Tuning a nanobody against a bacterial immunoglobulin-like domain

The target was an immunoglobulin-like domain-containing protein from Bacillota, and the sequence used may cover just one of its domains. The binding site combined a helical stretch with nearby strands and loops. The binder was a nanobody (VHH) of 119 residues.

Target sequence: TVSGKTADTAEISVKVPAKTDADQDAVNAEAAKIKSVAEPVKNAINLTLPTVGEGYTITIKSSNNESVIAKDGKITPPSTDTTVKLIFTVKHTVSGKTADTAEISVKVPAKTAKQN

Starting nanobody: QVQLAETGGGLVQPGGARTLSCAASESVRSFVLIGWYRQAPGKPRELVAEIFSSGSTDYGDSLKGRFTISRDNAANTVNLQMNNLAPEDTALYYCNAILTRGNRNSLYWGQGTQVTVSS

Nothing was measured in a lab: structures and outcomes alike were computed predictions. Residues are numbered sequentially along each chain, without an antibody numbering scheme.

On the target, the site comprised N28, A29, A31, A32 and K33 in the helix, I87, A99, D100 and I104 in strands, and K35, T101 and A102 in loops. Each trial made a replacement in the template, meaning the best design so far, beginning with the starting nanobody.

Trial 1. T100Q changed a CDR3 threonine that only grazed target N28. The variant performed on a par with the template in silico and was not kept. The longer glutamine packed against N28, but that closer contact apparently added little.

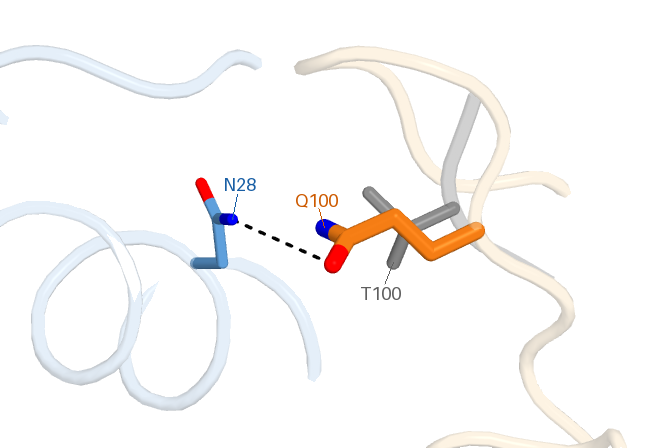
T100Q beside target N28, with the old side chain gray, the new one orange and target residues blue. Dashes in these pictures mark polar contacts in a single prediction; only those that persist from model to model count as bonds in the text.

Trial 2. N103H replaced a CDR3 asparagine that rested on target A99 and shared a backbone-to-backbone hydrogen bond with target D100. The prediction was essentially unchanged, so the template stayed. Histidine kept the backbone bond and traded A99 for packing and a hydrogen bond with target Q24, seemingly an even exchange.

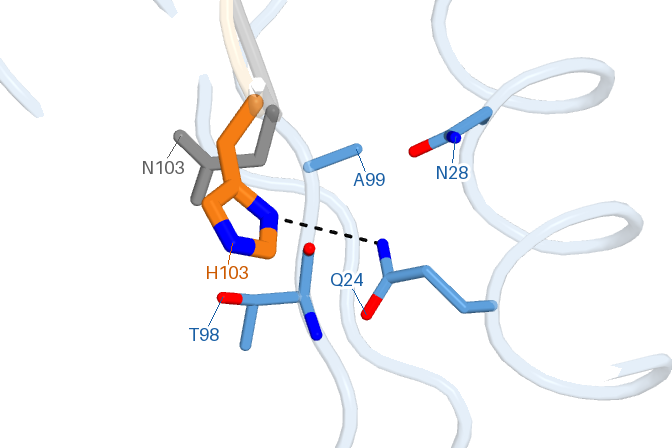
N103H with target Q24, N28, T98 and A99.

Trial 3. E50Q removed the charge from a CDR2 glutamate that formed a salt bridge with target K35. It underperformed in silico and was dropped. No reliable binding pose emerged. Since glutamine nearly matches glutamate in shape, the missing negative charge was the likely cause.

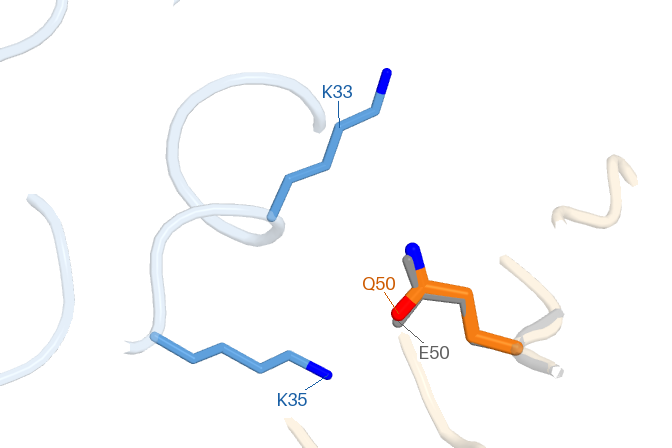
E50Q overlaid on the template's pose, with target K33 and K35.

Trial 4. L107F put an aromatic ring in place of a CDR3 leucine that lay against target K35. The template held, as this variant underperformed in silico. The complex could not be modelled with confidence; perhaps the rigid ring fitted poorly among the side chains surrounding the lysine.

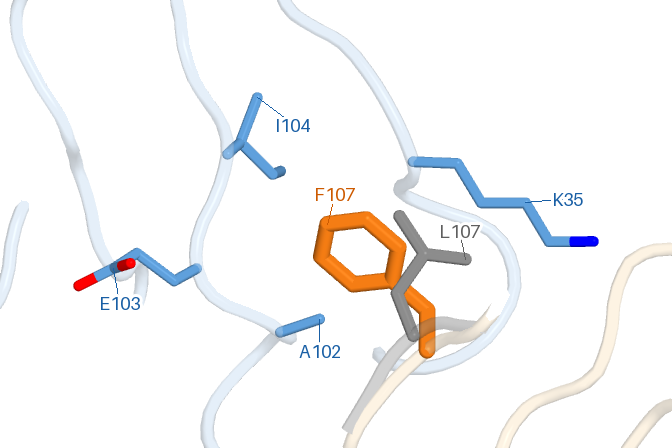
L107F overlaid on the template's pose, with target K35, A102, E103 and I104.

Trial 5. N103V returned to the asparagine that touched target A99 and bonded to the D100 backbone. Valine underperformed in silico and was discarded. Its placement on the target was uncertain. Because histidine had been tolerated, a nonpolar side chain branching close to the backbone may have suited this loop poorly.

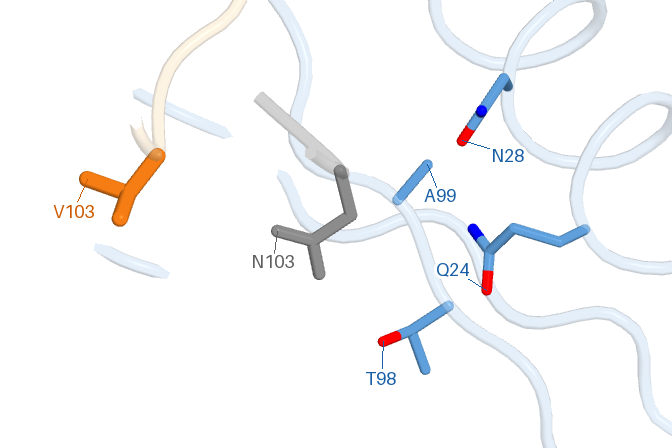
N103V overlaid on the template's pose, with target Q24, N28, T98 and A99.

Trial 6. N105Q lengthened a CDR3 side chain by one carbon. The asparagine had packed against target A32, T101 and A102 and hydrogen-bonded to the D100 backbone through both its own backbone and its side chain. The variant outperformed the template in silico by a wide margin and took its place. Glutamine kept the backbone pairing with D100, packed against A31 and A32, and hydrogen-bonded to the backbone of N28 and A32. The extra reach probably let one residue tie the target's helix and strand together.

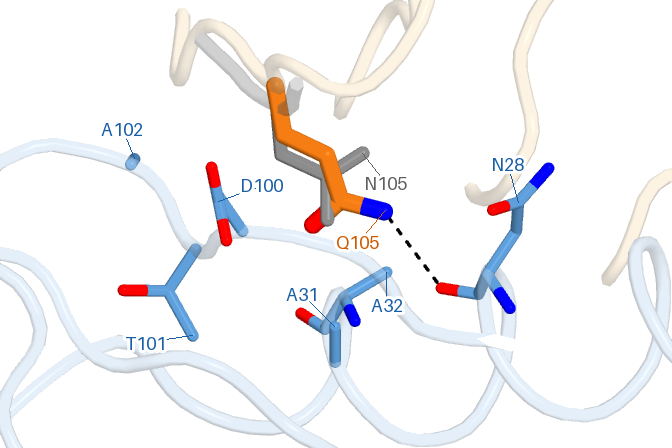
N105Q with target N28, A31, A32, D100, T101 and A102.

Trial 7. E50S, made on the template now carrying Q105, put a short, neutral side chain in place of the glutamate paired with target K35. It underperformed severely in silico and was set aside. Serine scarcely reached the lysine. Both replacements tried here removed the charge, suggesting that the salt bridge anchored the interface.

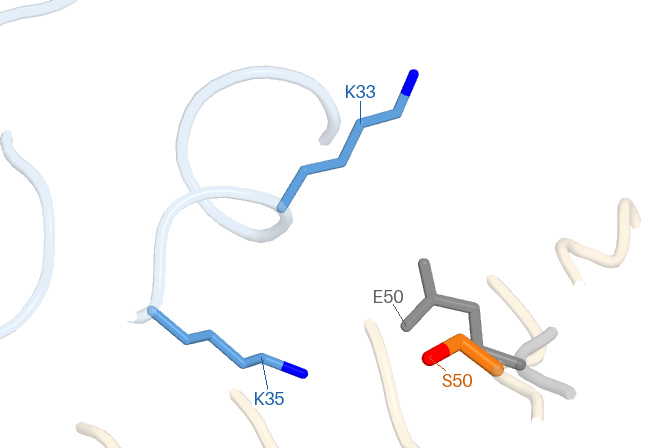
E50S with target K33 and K35.

Trial 8. L33Y enlarged a CDR1 leucine that sat on target A32. In silico, it underperformed the template, and leucine stayed. Tyrosine packed against K35 instead, while the binder's framework Y37 lost its hydrogen bond and packing with that lysine and its CDR3 N96 lost packing there too. The ring seems to have displaced K35's existing partners.

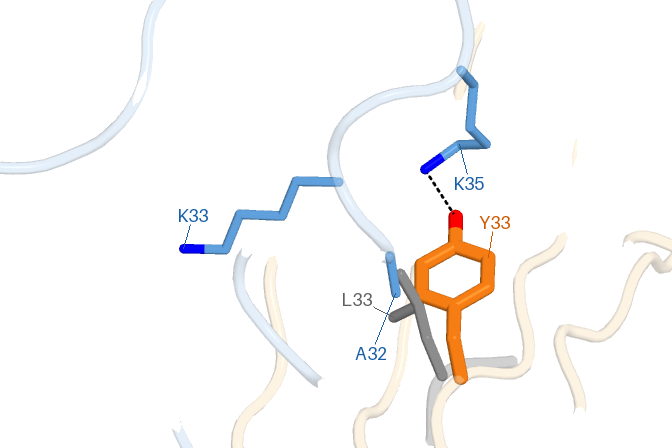
L33Y with target A32, K33 and K35.

Trial 9. R104Y exchanged a CDR3 arginine that leaned on target I87 in the template. The replacement underperformed in silico and was not adopted. Tyrosine found no lasting contact with the target. Arginine's long, flexible chain could plausibly reach the isoleucine where a stiff ring could not.

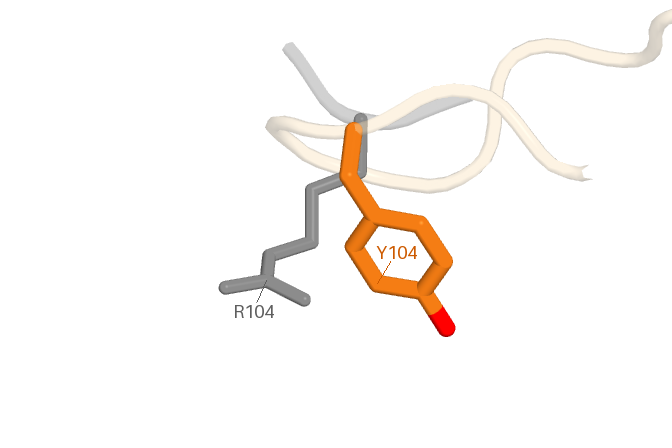
R104Y, with the previous binder overlaid on the variant's pose and no target residue near enough to draw.

Trial 10. N103D placed a negative charge on the asparagine that, in this template, bonded to target D100 both backbone to backbone and through a further hydrogen bond. It matched the template in silico, and asparagine was retained. Aspartate made only faint contact with D100, possibly through repulsion of like charges, while binder D58 gained a salt bridge with target K33. The loss and gain may have cancelled.

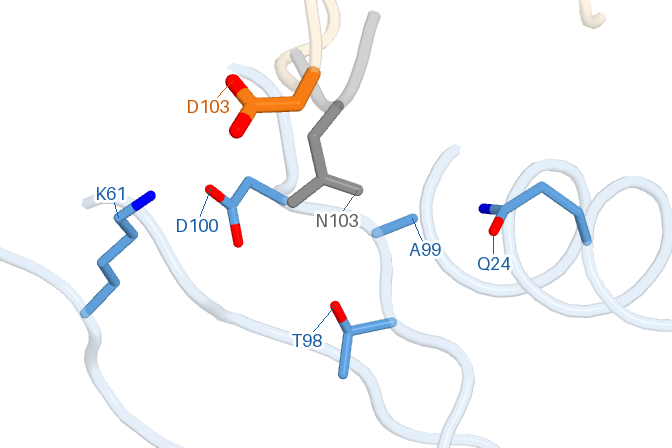
N103D with target Q24, K61, T98, A99 and D100.

Trial 11. Q105R replaced the glutamine that packed against target A31 and A32 and bonded to the backbone of N28, A32 and D100. Arginine heavily underperformed in silico, leaving the template unchanged. The prediction settled on no trustworthy pose. A longer, charged side chain probably could not fit the space beside the helix.

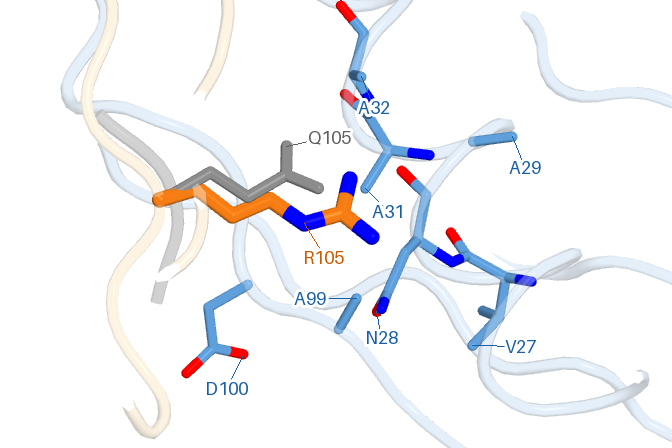
Q105R overlaid on the template's pose, with target V27, N28, A29, A31, A32, A99 and D100.

Trial 12. Q105S shortened the same glutamine, which linked the target's helix to D100. The variant greatly underperformed in silico and was not carried forward. Serine hydrogen-bonded to the D100 backbone and packed against T101 and A102, but left the helix untouched. Like the original asparagine, it appeared too short to bond there.

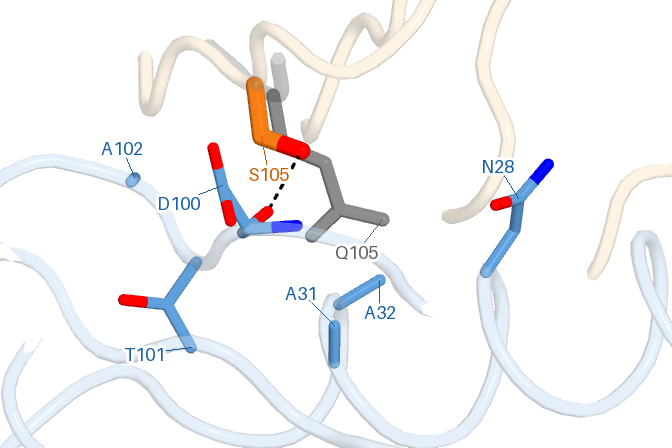
Q105S with target N28, A31, A32, D100, T101 and A102.

Trial 13. V32Y enlarged a CDR1 valine that packed against target N28 and A32. Valine stayed, because tyrosine underperformed in silico. The ring only brushed N28, A29 and A32. Binder Q105 gained packing on target A102, but binder L33 lost A32, Y37 lost its hydrogen bond to K35, and F52 in CDR2 lost K33. The added bulk likely shifted the nanobody off its close fit to the helix.

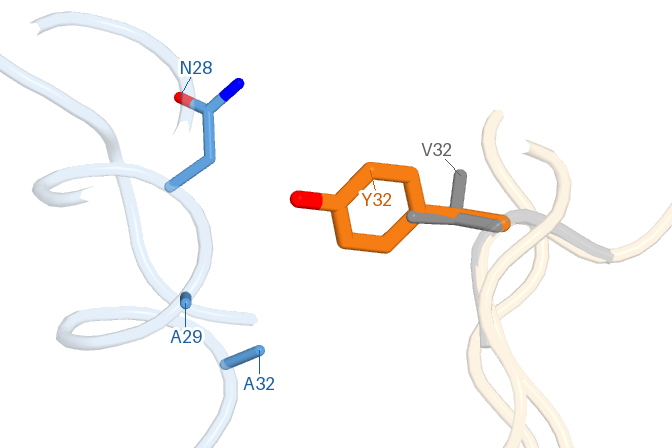
V32Y, with the previous binder overlaid on the variant's pose, beside target N28, A29 and A32.

Trial 14. I98V trimmed one carbon from a CDR3 isoleucine that touched target A32 and K35. This design outperformed the template in silico and replaced it. Valine kept A32 and gave up K35. Losing a contact does not itself explain the gain, though the smaller side chain may have eased crowding around the lysine.

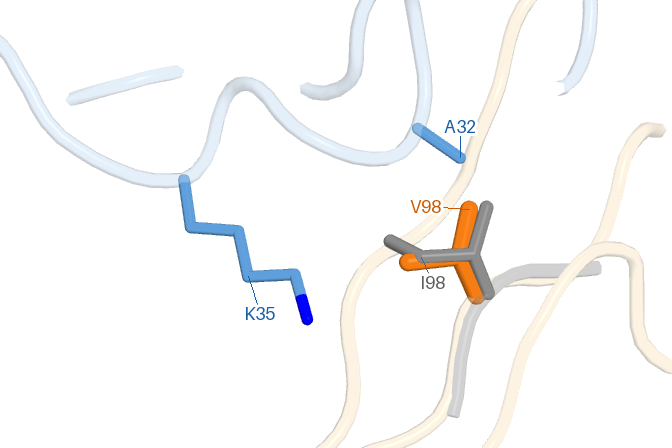
I98V with target A32 and K35.

Trial 15. Q105H was made on the template carrying V98, where the glutamine packed against target A31, A32 and T101 and bonded to the backbone of N28, A32 and D100. Histidine underperformed in silico and was passed over. It kept the N28 and D100 bonds and packed against N28, A31, A32 and A102, but lacked the bond to A32. Binder V32 also lost target N28, while binder L33 gained K33. The ring apparently imitated only part of the amide's hydrogen bonding.

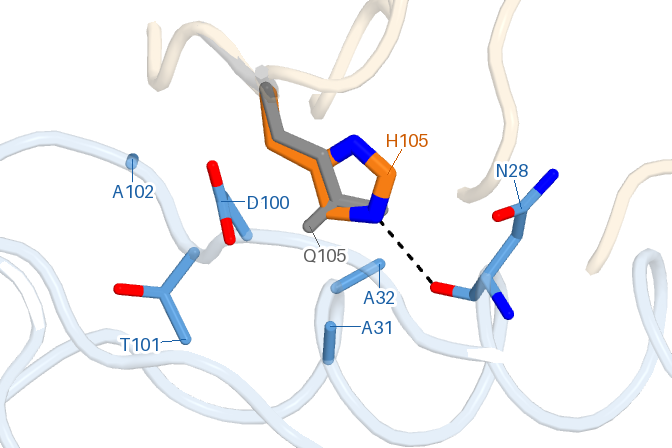
Q105H with target N28, A31, A32, D100, T101 and A102.

Trial 16. Q105V put a short, nonpolar side chain in place of the glutamine spanning the target's helix and D100. It underperformed by a large margin in silico, and glutamine remained. Valine touched only T101 and A102. Binder L33 gained target K33, but binder N103 lost its backbone bond to D100 and R104 lost I87. Without hydrogen bonds from position 105, the neighboring CDR3 residues seem to have loosened too.

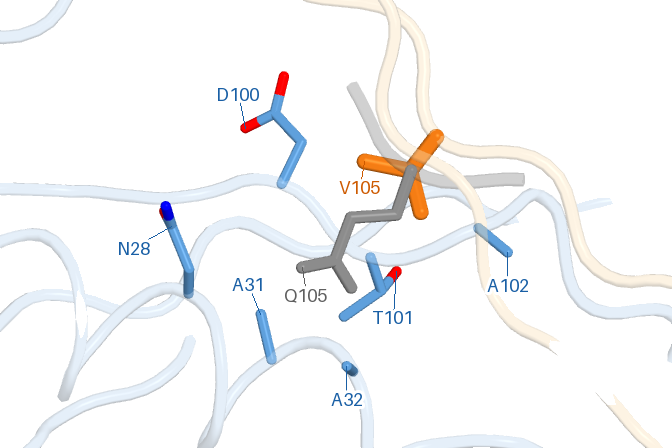
Q105V with target N28, A31, A32, D100, T101 and A102.

The best design overall was I98V+N105Q. It far outperformed the starting nanobody in silico, and its interface was predicted with confidence.

Final nanobody: QVQLAETGGGLVQPGGARTLSCAASESVRSFVLIGWYRQAPGKPRELVAEIFSSGSTDYGDSLKGRFTISRDNAANTVNLQMNNLAPEDTALYYCNAVLTRGNRQSLYWGQGTQVTVSS

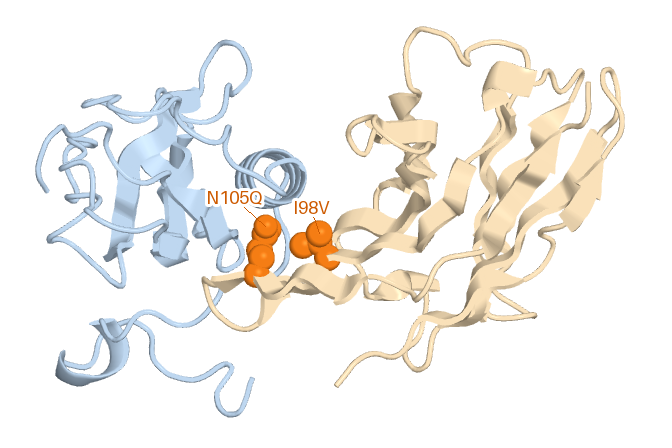
The final complex, with the target pale blue, the binder pale orange and the side chains that differ from the start as orange spheres.

For this target, the predictions favored two main anchors. One was a negatively charged glutamate at binder position 50, paired with target K35 and supported by Y37, N96, L33 and L107. The other was glutamine at binder position 105, long enough to hydrogen-bond to the target's helix backbone at N28 and A32 while its own backbone paired with D100.

Around target A32, the predictions favored compact aliphatic side chains, namely the binder's V32, L33 and V98, with F52 covering target A29 and K33. Binder position 104 did better with arginine reaching target I87 than with tyrosine. Position 103 accepted asparagine, histidine or aspartate, and position 100 either threonine or glutamine. The changes to avoid, by these predictions, were neutralizing E50, placing aromatic rings at 32, 33 or 107, using valine at 103, and giving 105 a shorter, bulkier or nonpolar side chain.